# Mutating a nanobody against a barstar family protein

The target, a barstar family protein from Actinomycetes: MWWRERQSEPNSWARCSSQGREFWLNWAREGTNPYGPDPEPGTTYHLDGRHVTDVPAFHCALGEAVNGPGGYFGHDLSAVVDCLRGGYGAEPPFTLVWHDADVARVARTCLGVTPWRDRRPPTFEELLAFLAENGVDVRIA

The starting nanobody: QLQLVESGGGLVQAGGSMRLSCAASRNIRFFIMGWHRQAPGKQRELVAKIFAPLIEYADSVKGRFTISRDNTKNTVYLQMNSLKVEDTAVYYCAAYDLLAYETYWGQGTQVTVSS

Backbone model:
Amino acid sequence: MWWRERQSEPNSWARCSSQGREFWLNWAREGTNPYGPDPEPGTTYHLDGRHVTDVPAFHCALGEAVNGPGGYFGHDLSAVVDCLRGGYGAEPPFTLVWHDADVARVARTCLGVTPWRDRRPPTFEELLAFLAENGVDVRIA
Amino acid sequence: QLQLVESGGGLVQAGGSMRLSCAASRNIRFFIMGWHRQAPGKQRELVAKIFAPLIEYADSVKGRFTISRDNTKNTVYLQMNSLKVEDTAVYYCAAYDLLAYETYWGQGTQVTVSS
């Protein structure tokens, strides 16, 4: 995996398929030190939304927003809840500025609007509501 | 796991009102809660769903039905006004777990609207 050797660059996952992004997340998780410094209350993080075209991309971008290139902050929503308890680089309450959020909003409209059924990912609006319920103040830029 | 218990169903005259309740066995914070209904011989259909401030209704019930949630009681409600005979169905409470990607269903409550 070519990104394993280039940890200093953001968005290395963006050229991957959805499945490649899932592999990137697993790799990022294995390299994460869970004993990061205590987060400063009210810290603002910046999510680069230019490549957030699916749910794995959201997790890749979030990990890098919080913890820098190659950083990890959950590979699914359950893992994000665990990370929000502290020790992974950010602890609520905090602000997340989501840049270019229209990329995810449009992609979600094309991909995520489905009838009620099992195993569907959250919609863009459901994801925003989820983050707010967990003490993350998301601002769209 | 999550257990859901519906109540409030019964017989009502057309034009009347009824409120359904769905009590959950634990916190519903990360669940999309919904009401579905199934009339005899028909497929189950979504009536309304709620997650945080997000609410959606089937076109057939817009303006007549209101879904609401009380997280302190782990309870979801469906207020049904201006009831019609075609609203007759078994109404099911459903919860979609955003963390586990699974749906839990209640056993249903009968609503019968007489003309």

The site combined a helical face of the target, including L77, S78, V81 and residues from E125 to N134, with a loop around W116 to P122. Numbering is sequential along each chain, not by antibody convention, and all mutations were in the binder. Every structure and binding effect here was computed, not measured. Each mutant was made from and compared with the best design so far, called the reference.

## CDR contacts across the site

The P53I/A100T mutant was predicted to be a stronger binder than the starting design and became the reference. In CDR2, P53 had grazed target A129, and I53 also brushed target E133, while position 100 had no lasting contact either way. Binder F30 gained packing against target L77 and S78 but left N134, and binder R29 lost its salt bridge to target E133. These mixed changes singled out neither mutation.

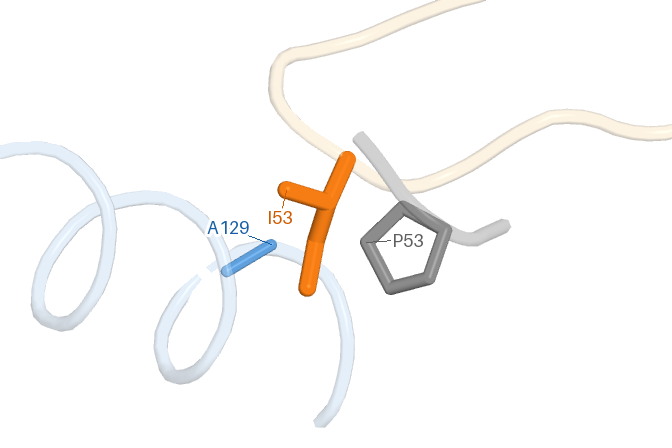
P53I beside target A129, with the old side chain gray, the new one orange and the target blue. Here and below, any dashes link polar atoms that lie close in one sampled model; a bond that most other predictions lack is treated as absent in the text.

Judged against the reference, the M33W/L98W/L99Y/T103F mutant's predicted hold was far looser. Binder L98 had rested against target P122, and L99 against target D76, L77 and S78. No reliable complex emerged, and four larger aromatic side chains may have crowded the interface.

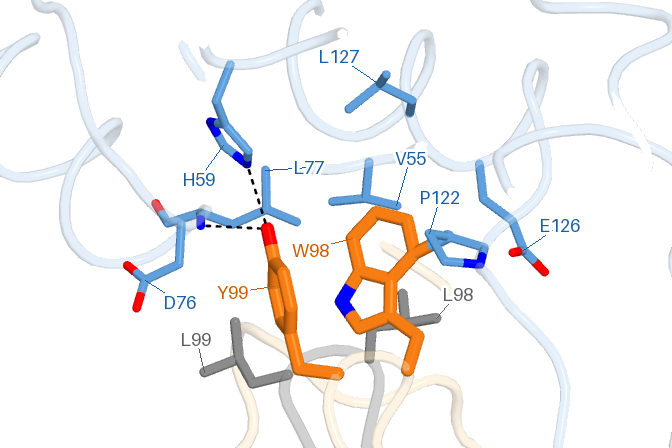
L98W and L99Y near target D76, L77 and P122.

With F30Y, I32V, F51L and A52G in place, predicted binding rose, and all four were carried forward. Y30 kept a ring against target V81 and F130 and added a hydrogen bond to target N134, plausibly through its new hydroxyl. The binder shifted, with V32 meeting target E126, L51 meeting target A129, and G52 only skimming target E133. Binder K49 also gained a salt bridge to target E126. The new polar bonds may have helped, but no mutation was isolated.

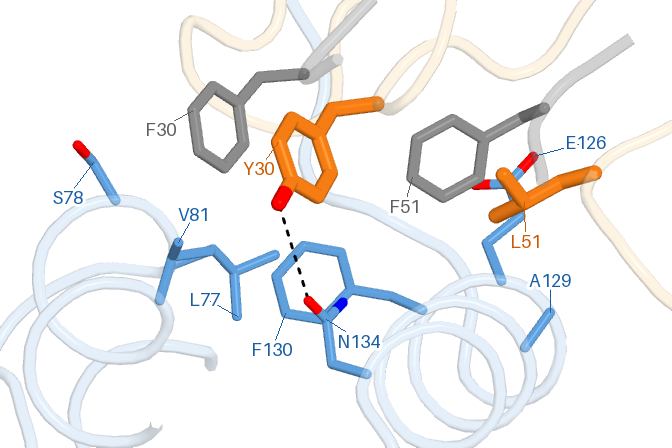
F30Y and F51L with target V81, A129, F130 and N134.

## CDR3 and the target loop

The predicted effect of Y96Q on affinity was detrimental. Y96 had lain against target R120, P122 and E126 while hydrogen-bonding to the R120 backbone. Glutamine found hydrogen bonds to target R117 and R120 but lost P122 and E126, suggesting that the ring's broad surface was worth more than extra polar contacts.

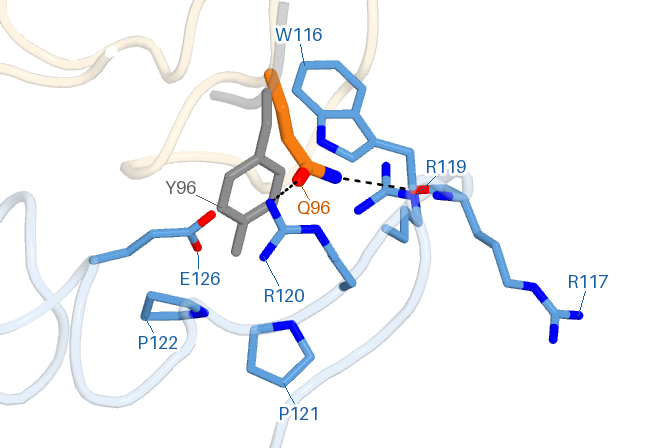
Y96Q among target R117, R120, P122 and E126.

Under A94S/L98D, the modelled interaction was strongly disfavored, and the binder could not be placed reliably. A94 had made no stable contact, whereas L98 had touched target P122 and F130. Burying a charge against those nonpolar residues was the likelier cost, because aspartate gives up water reluctantly.

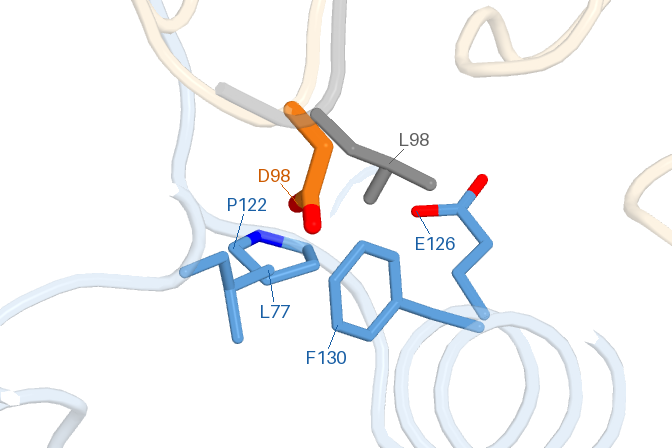
L98D laid onto the reference pose near target P122 and F130.

T103G was about neutral for predicted binding, so the reference kept threonine. Glycine lost a main-chain hydrogen bond with target D118, while binder R29 gained a bond to the backbone of target E133. The lost contact was apparently minor or compensated.

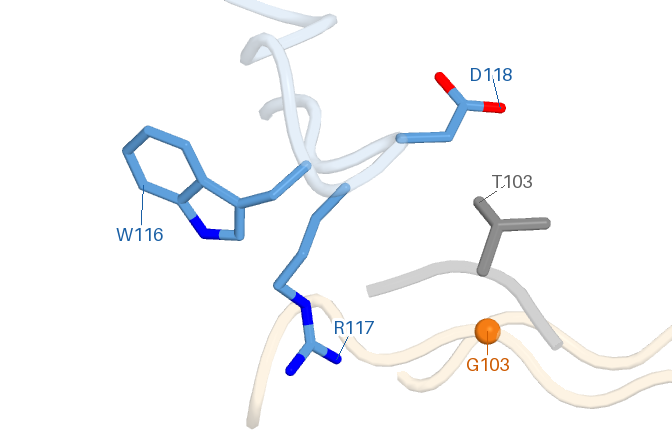
T103G beside target W116, R117 and D118.

## The helical face and the loop's arginines

The Y30E/L98K/L99V/Y101P mutant was predicted to be a far weaker binder than the reference, and its placement was uncertain. It put charges at two positions that had touched target F130, and shortened L99. Proline also lacks the amide hydrogen that Y101 may have used to pair with the backbone of target R120. Any of these could have contributed.

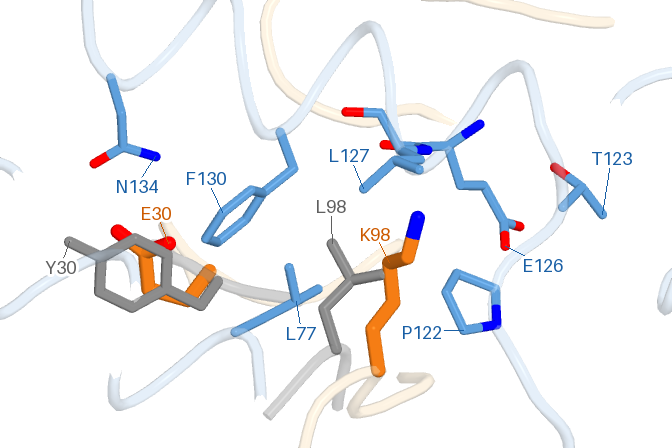
L98K and Y30E on the reference pose, with target P122, F130 and N134.

Against the reference, the L54I mutant's computed hold was far looser. L54 had spanned target E125, E126 and A129, but isoleucine reached only A129. The two side chains are equal in size, so branching closer to the backbone probably spoiled the fit along the helix.

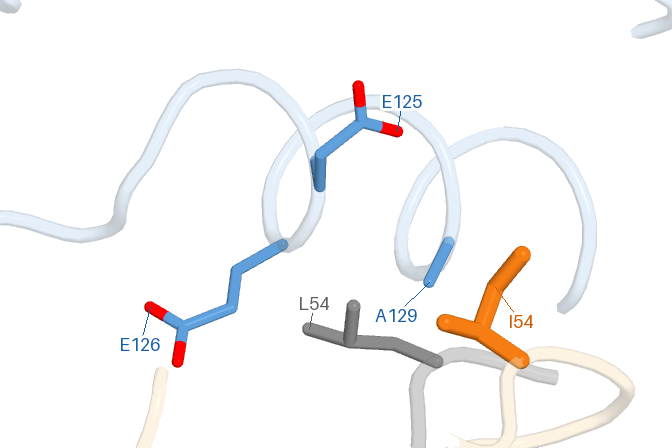
L54I against target E125, E126 and A129.

With Y30W and Y101D in place, predicted binding fell sharply, leaving no dependable structure. Tryptophan may have been too bulky between target V81, F130 and N134, while aspartate removed a ring that had covered target R120 and P122. Their effects could not be separated.

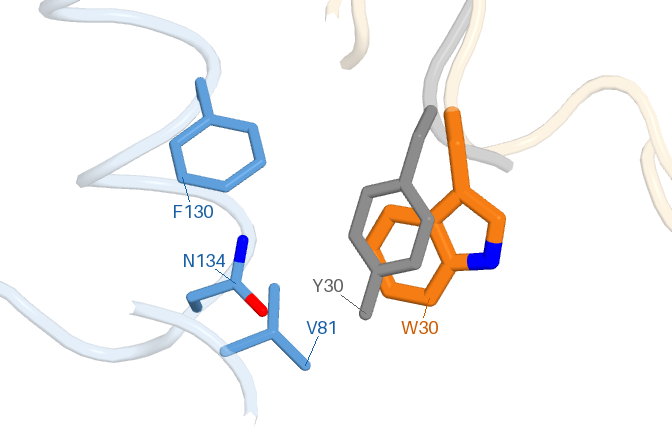
Y30W overlaid on the reference pose beside target V81, F130 and N134.

The expected effect of Y101R on affinity was severely detrimental. Although no trustworthy pose showed why, arginine would have brought positive charge close to target R119 and R120. Repulsion in place of the tyrosine's packing was a reasonable inference.

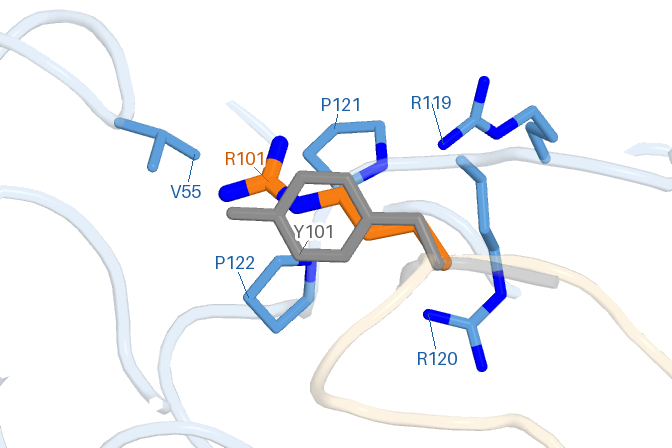
Y101R on the reference pose near target R119, R120 and P122.

Under V32A/K49R/G52R/L54I, the predicted interaction was heavily disfavored, with no settled binding mode. L54I had already been costly alone and might have sufficed. The others altered the packing and salt bridge at target E126 and placed a long side chain near target E133, with unknown individual effects.

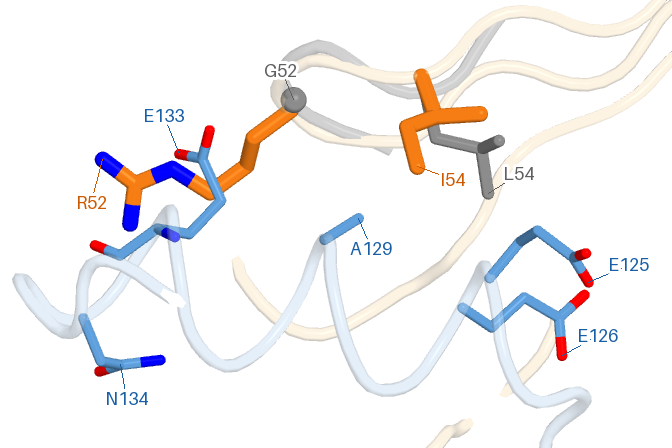
G52R and L54I laid onto the reference pose along target E125, E126, A129 and E133.

L51Y/Y101E was very unfavorable for predicted binding. Tyrosine added bulk and a hydroxyl where L51 had met target A129, and glutamate replaced the ring lying on target R120 and P122. Without a credible complex, neither could be blamed alone.

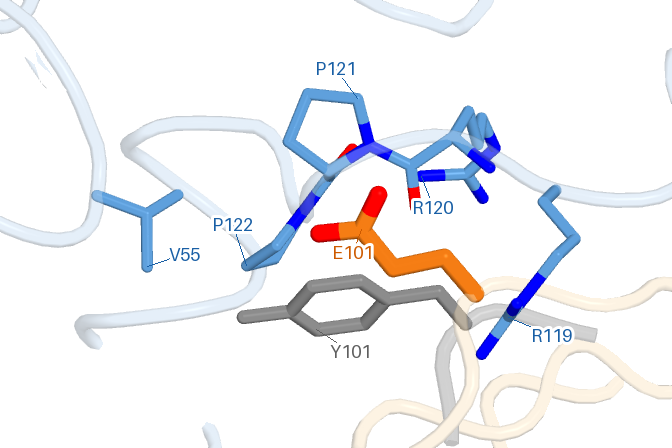
Y101E on the reference pose beside target R119, R120 and P122.

The G52Y/L98V/Y101E/E102D mutant was modelled as a much weaker binder than the reference, with no clear pose. It shortened the side chains that had reached target F130 from position 98 and target R119 from position 102, removed the Y101 ring and added bulk at 52. Lost reach and crowding were both possible causes.

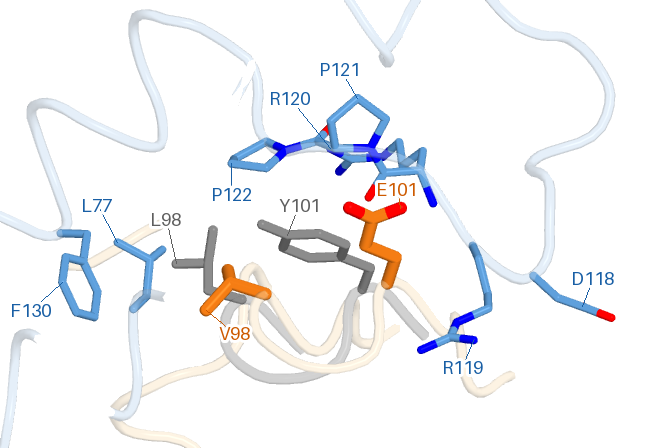
L98V and Y101E overlaid on the reference pose, with target R119, R120, P122 and F130.

## Around target F130 and P122

Judged against the reference, the L51F mutant's predicted hold was firmer, and it became the new reference. Leucine had touched only target A129, whereas phenylalanine, the starting residue, covered target A129, F130 and E133. Binder Y30 also gained packing on target N134, although L98 lost target P122. The broader ring probably suited the helical face, which suggested that the earlier mutant containing F51L had improved through its other mutations.

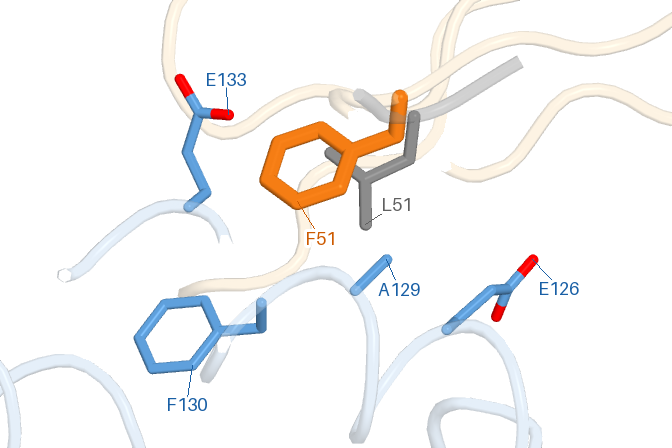
L51F against target E126, A129, F130 and E133.

With F31I, I53K, Y101E and T103N in place, predicted binding stayed about level, and none was kept. Position 31 remained out of steady contact, and K53 only grazed target E133. E101 retained the backbone bond with target R120 and the packing on P122, while N103 bonded to the backbones of target R117 and D118. A ring at 101 was therefore dispensable in this combination, perhaps because glutamate suited the nearby arginines or N103 compensated.

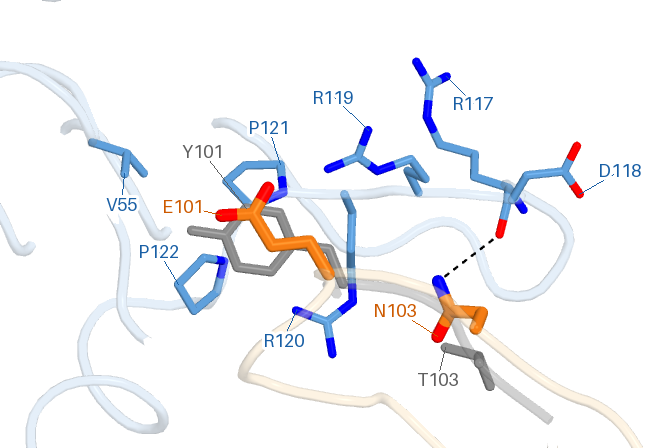
Y101E and T103N along target R117, D118, R120 and P122.

The computed effect of Y30N/T100R on affinity was detrimental. N30 lost the tyrosine's contacts with target V81, F130 and N134, probably being too short to reach. R100 merely brushed target R119, where the T100 backbone had made a hydrogen bond. Either loss could have mattered.

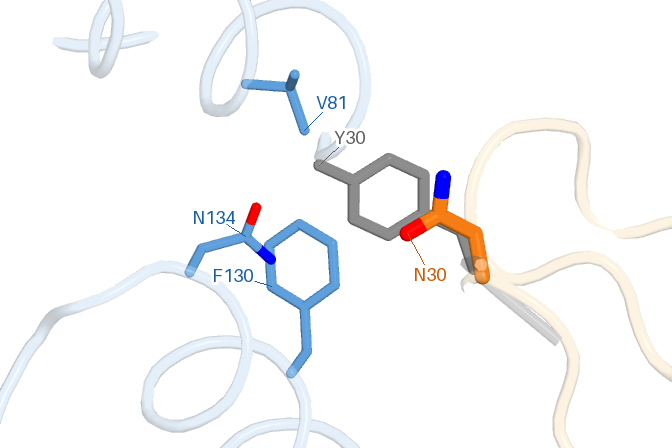
Y30N with target V81, F130 and N134.

Under Y96P/Y101W, the interaction was predicted to be strongly disfavored, and no convincing complex formed. Both tyrosines had lain against target R120 and P122 and bonded to the R120 backbone. Proline removed one aromatic ring and may have distorted CDR3, while tryptophan demanded more room.

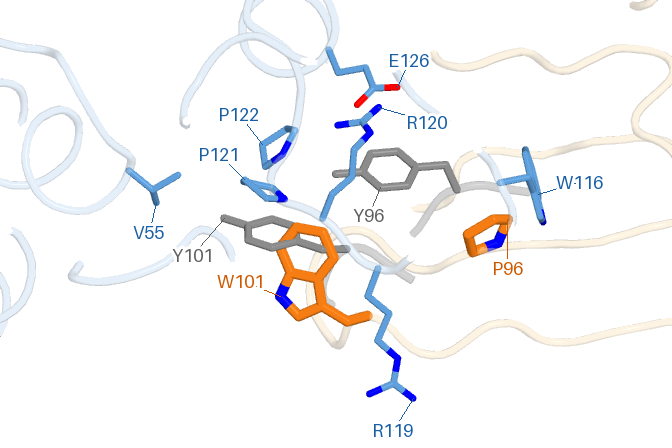
Y96P and Y101W around target R119, R120, P122 and E126.

F51L/L99V was highly unfavorable for modelled binding. Both positions lost target F130, and V99 also lost target S78. The binder shifted, and Y30 gave up its hydrogen bond to target N134. Leucine at 51 had already compared poorly with phenylalanine, and shortening L99 may have deepened the loss.

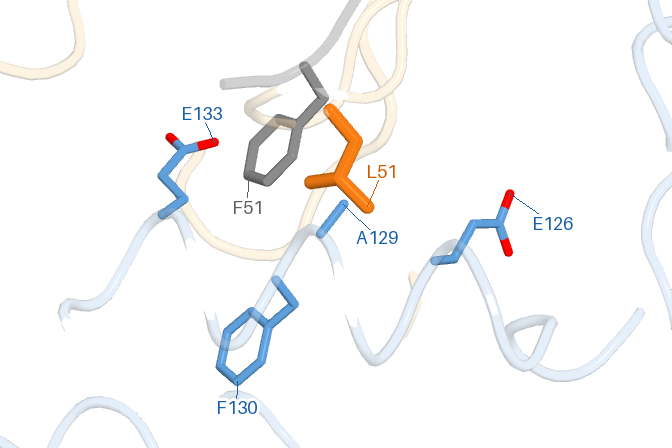
F51L beside target E126, A129, F130 and E133.

## The whole interface

The best design overall was the L51F mutant, predicted to bind far better than the start. It differed from the start by F30Y, I32V, A52G, P53I and A100T.

Its sequence: QLQLVESGGGLVQAGGSMRLSCAASRNIRYFVMGWHRQAPGKQRELVAKIFGILIEYADSVKGRFTISRDNTKNTVYLQMNSLKVEDTAVYYCAAYDLLTYETYWGQGTQVTVSS

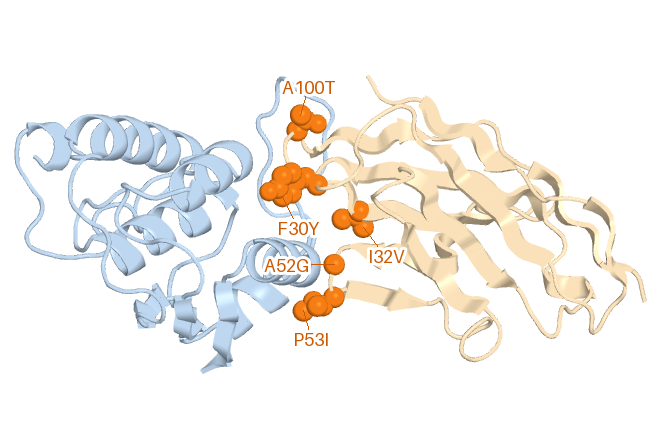
The final complex, with the target pale blue, the binder pale orange and the side chains that differ from the start as orange spheres.

On the helical face, the predictions favored nonpolar side chains gathered around target F130: phenylalanine at binder position 51, tyrosine at 30 with its hydrogen bond to target N134, and leucines at 98 and 99. Nearby, they favored leucine at 54 across target E125, E126 and A129, with binder V32 packing and K49 forming a salt bridge at E126. Along the target loop, they favored Y96 and Y101, which combined packing with hydrogen bonds to the backbone of target R120. Single mutations supported the choices at 51, 54, 96 and 101, while the rest relied on contacts and combined mutations.

The predictions argued against isoleucine at 54, glutamine at 96 and arginine at 101. Less directly, they discouraged charged, shorter or bulkier side chains at 30 and 98, and a change of size at 99. Position 103 was more forgiving, accepting glycine with little predicted change.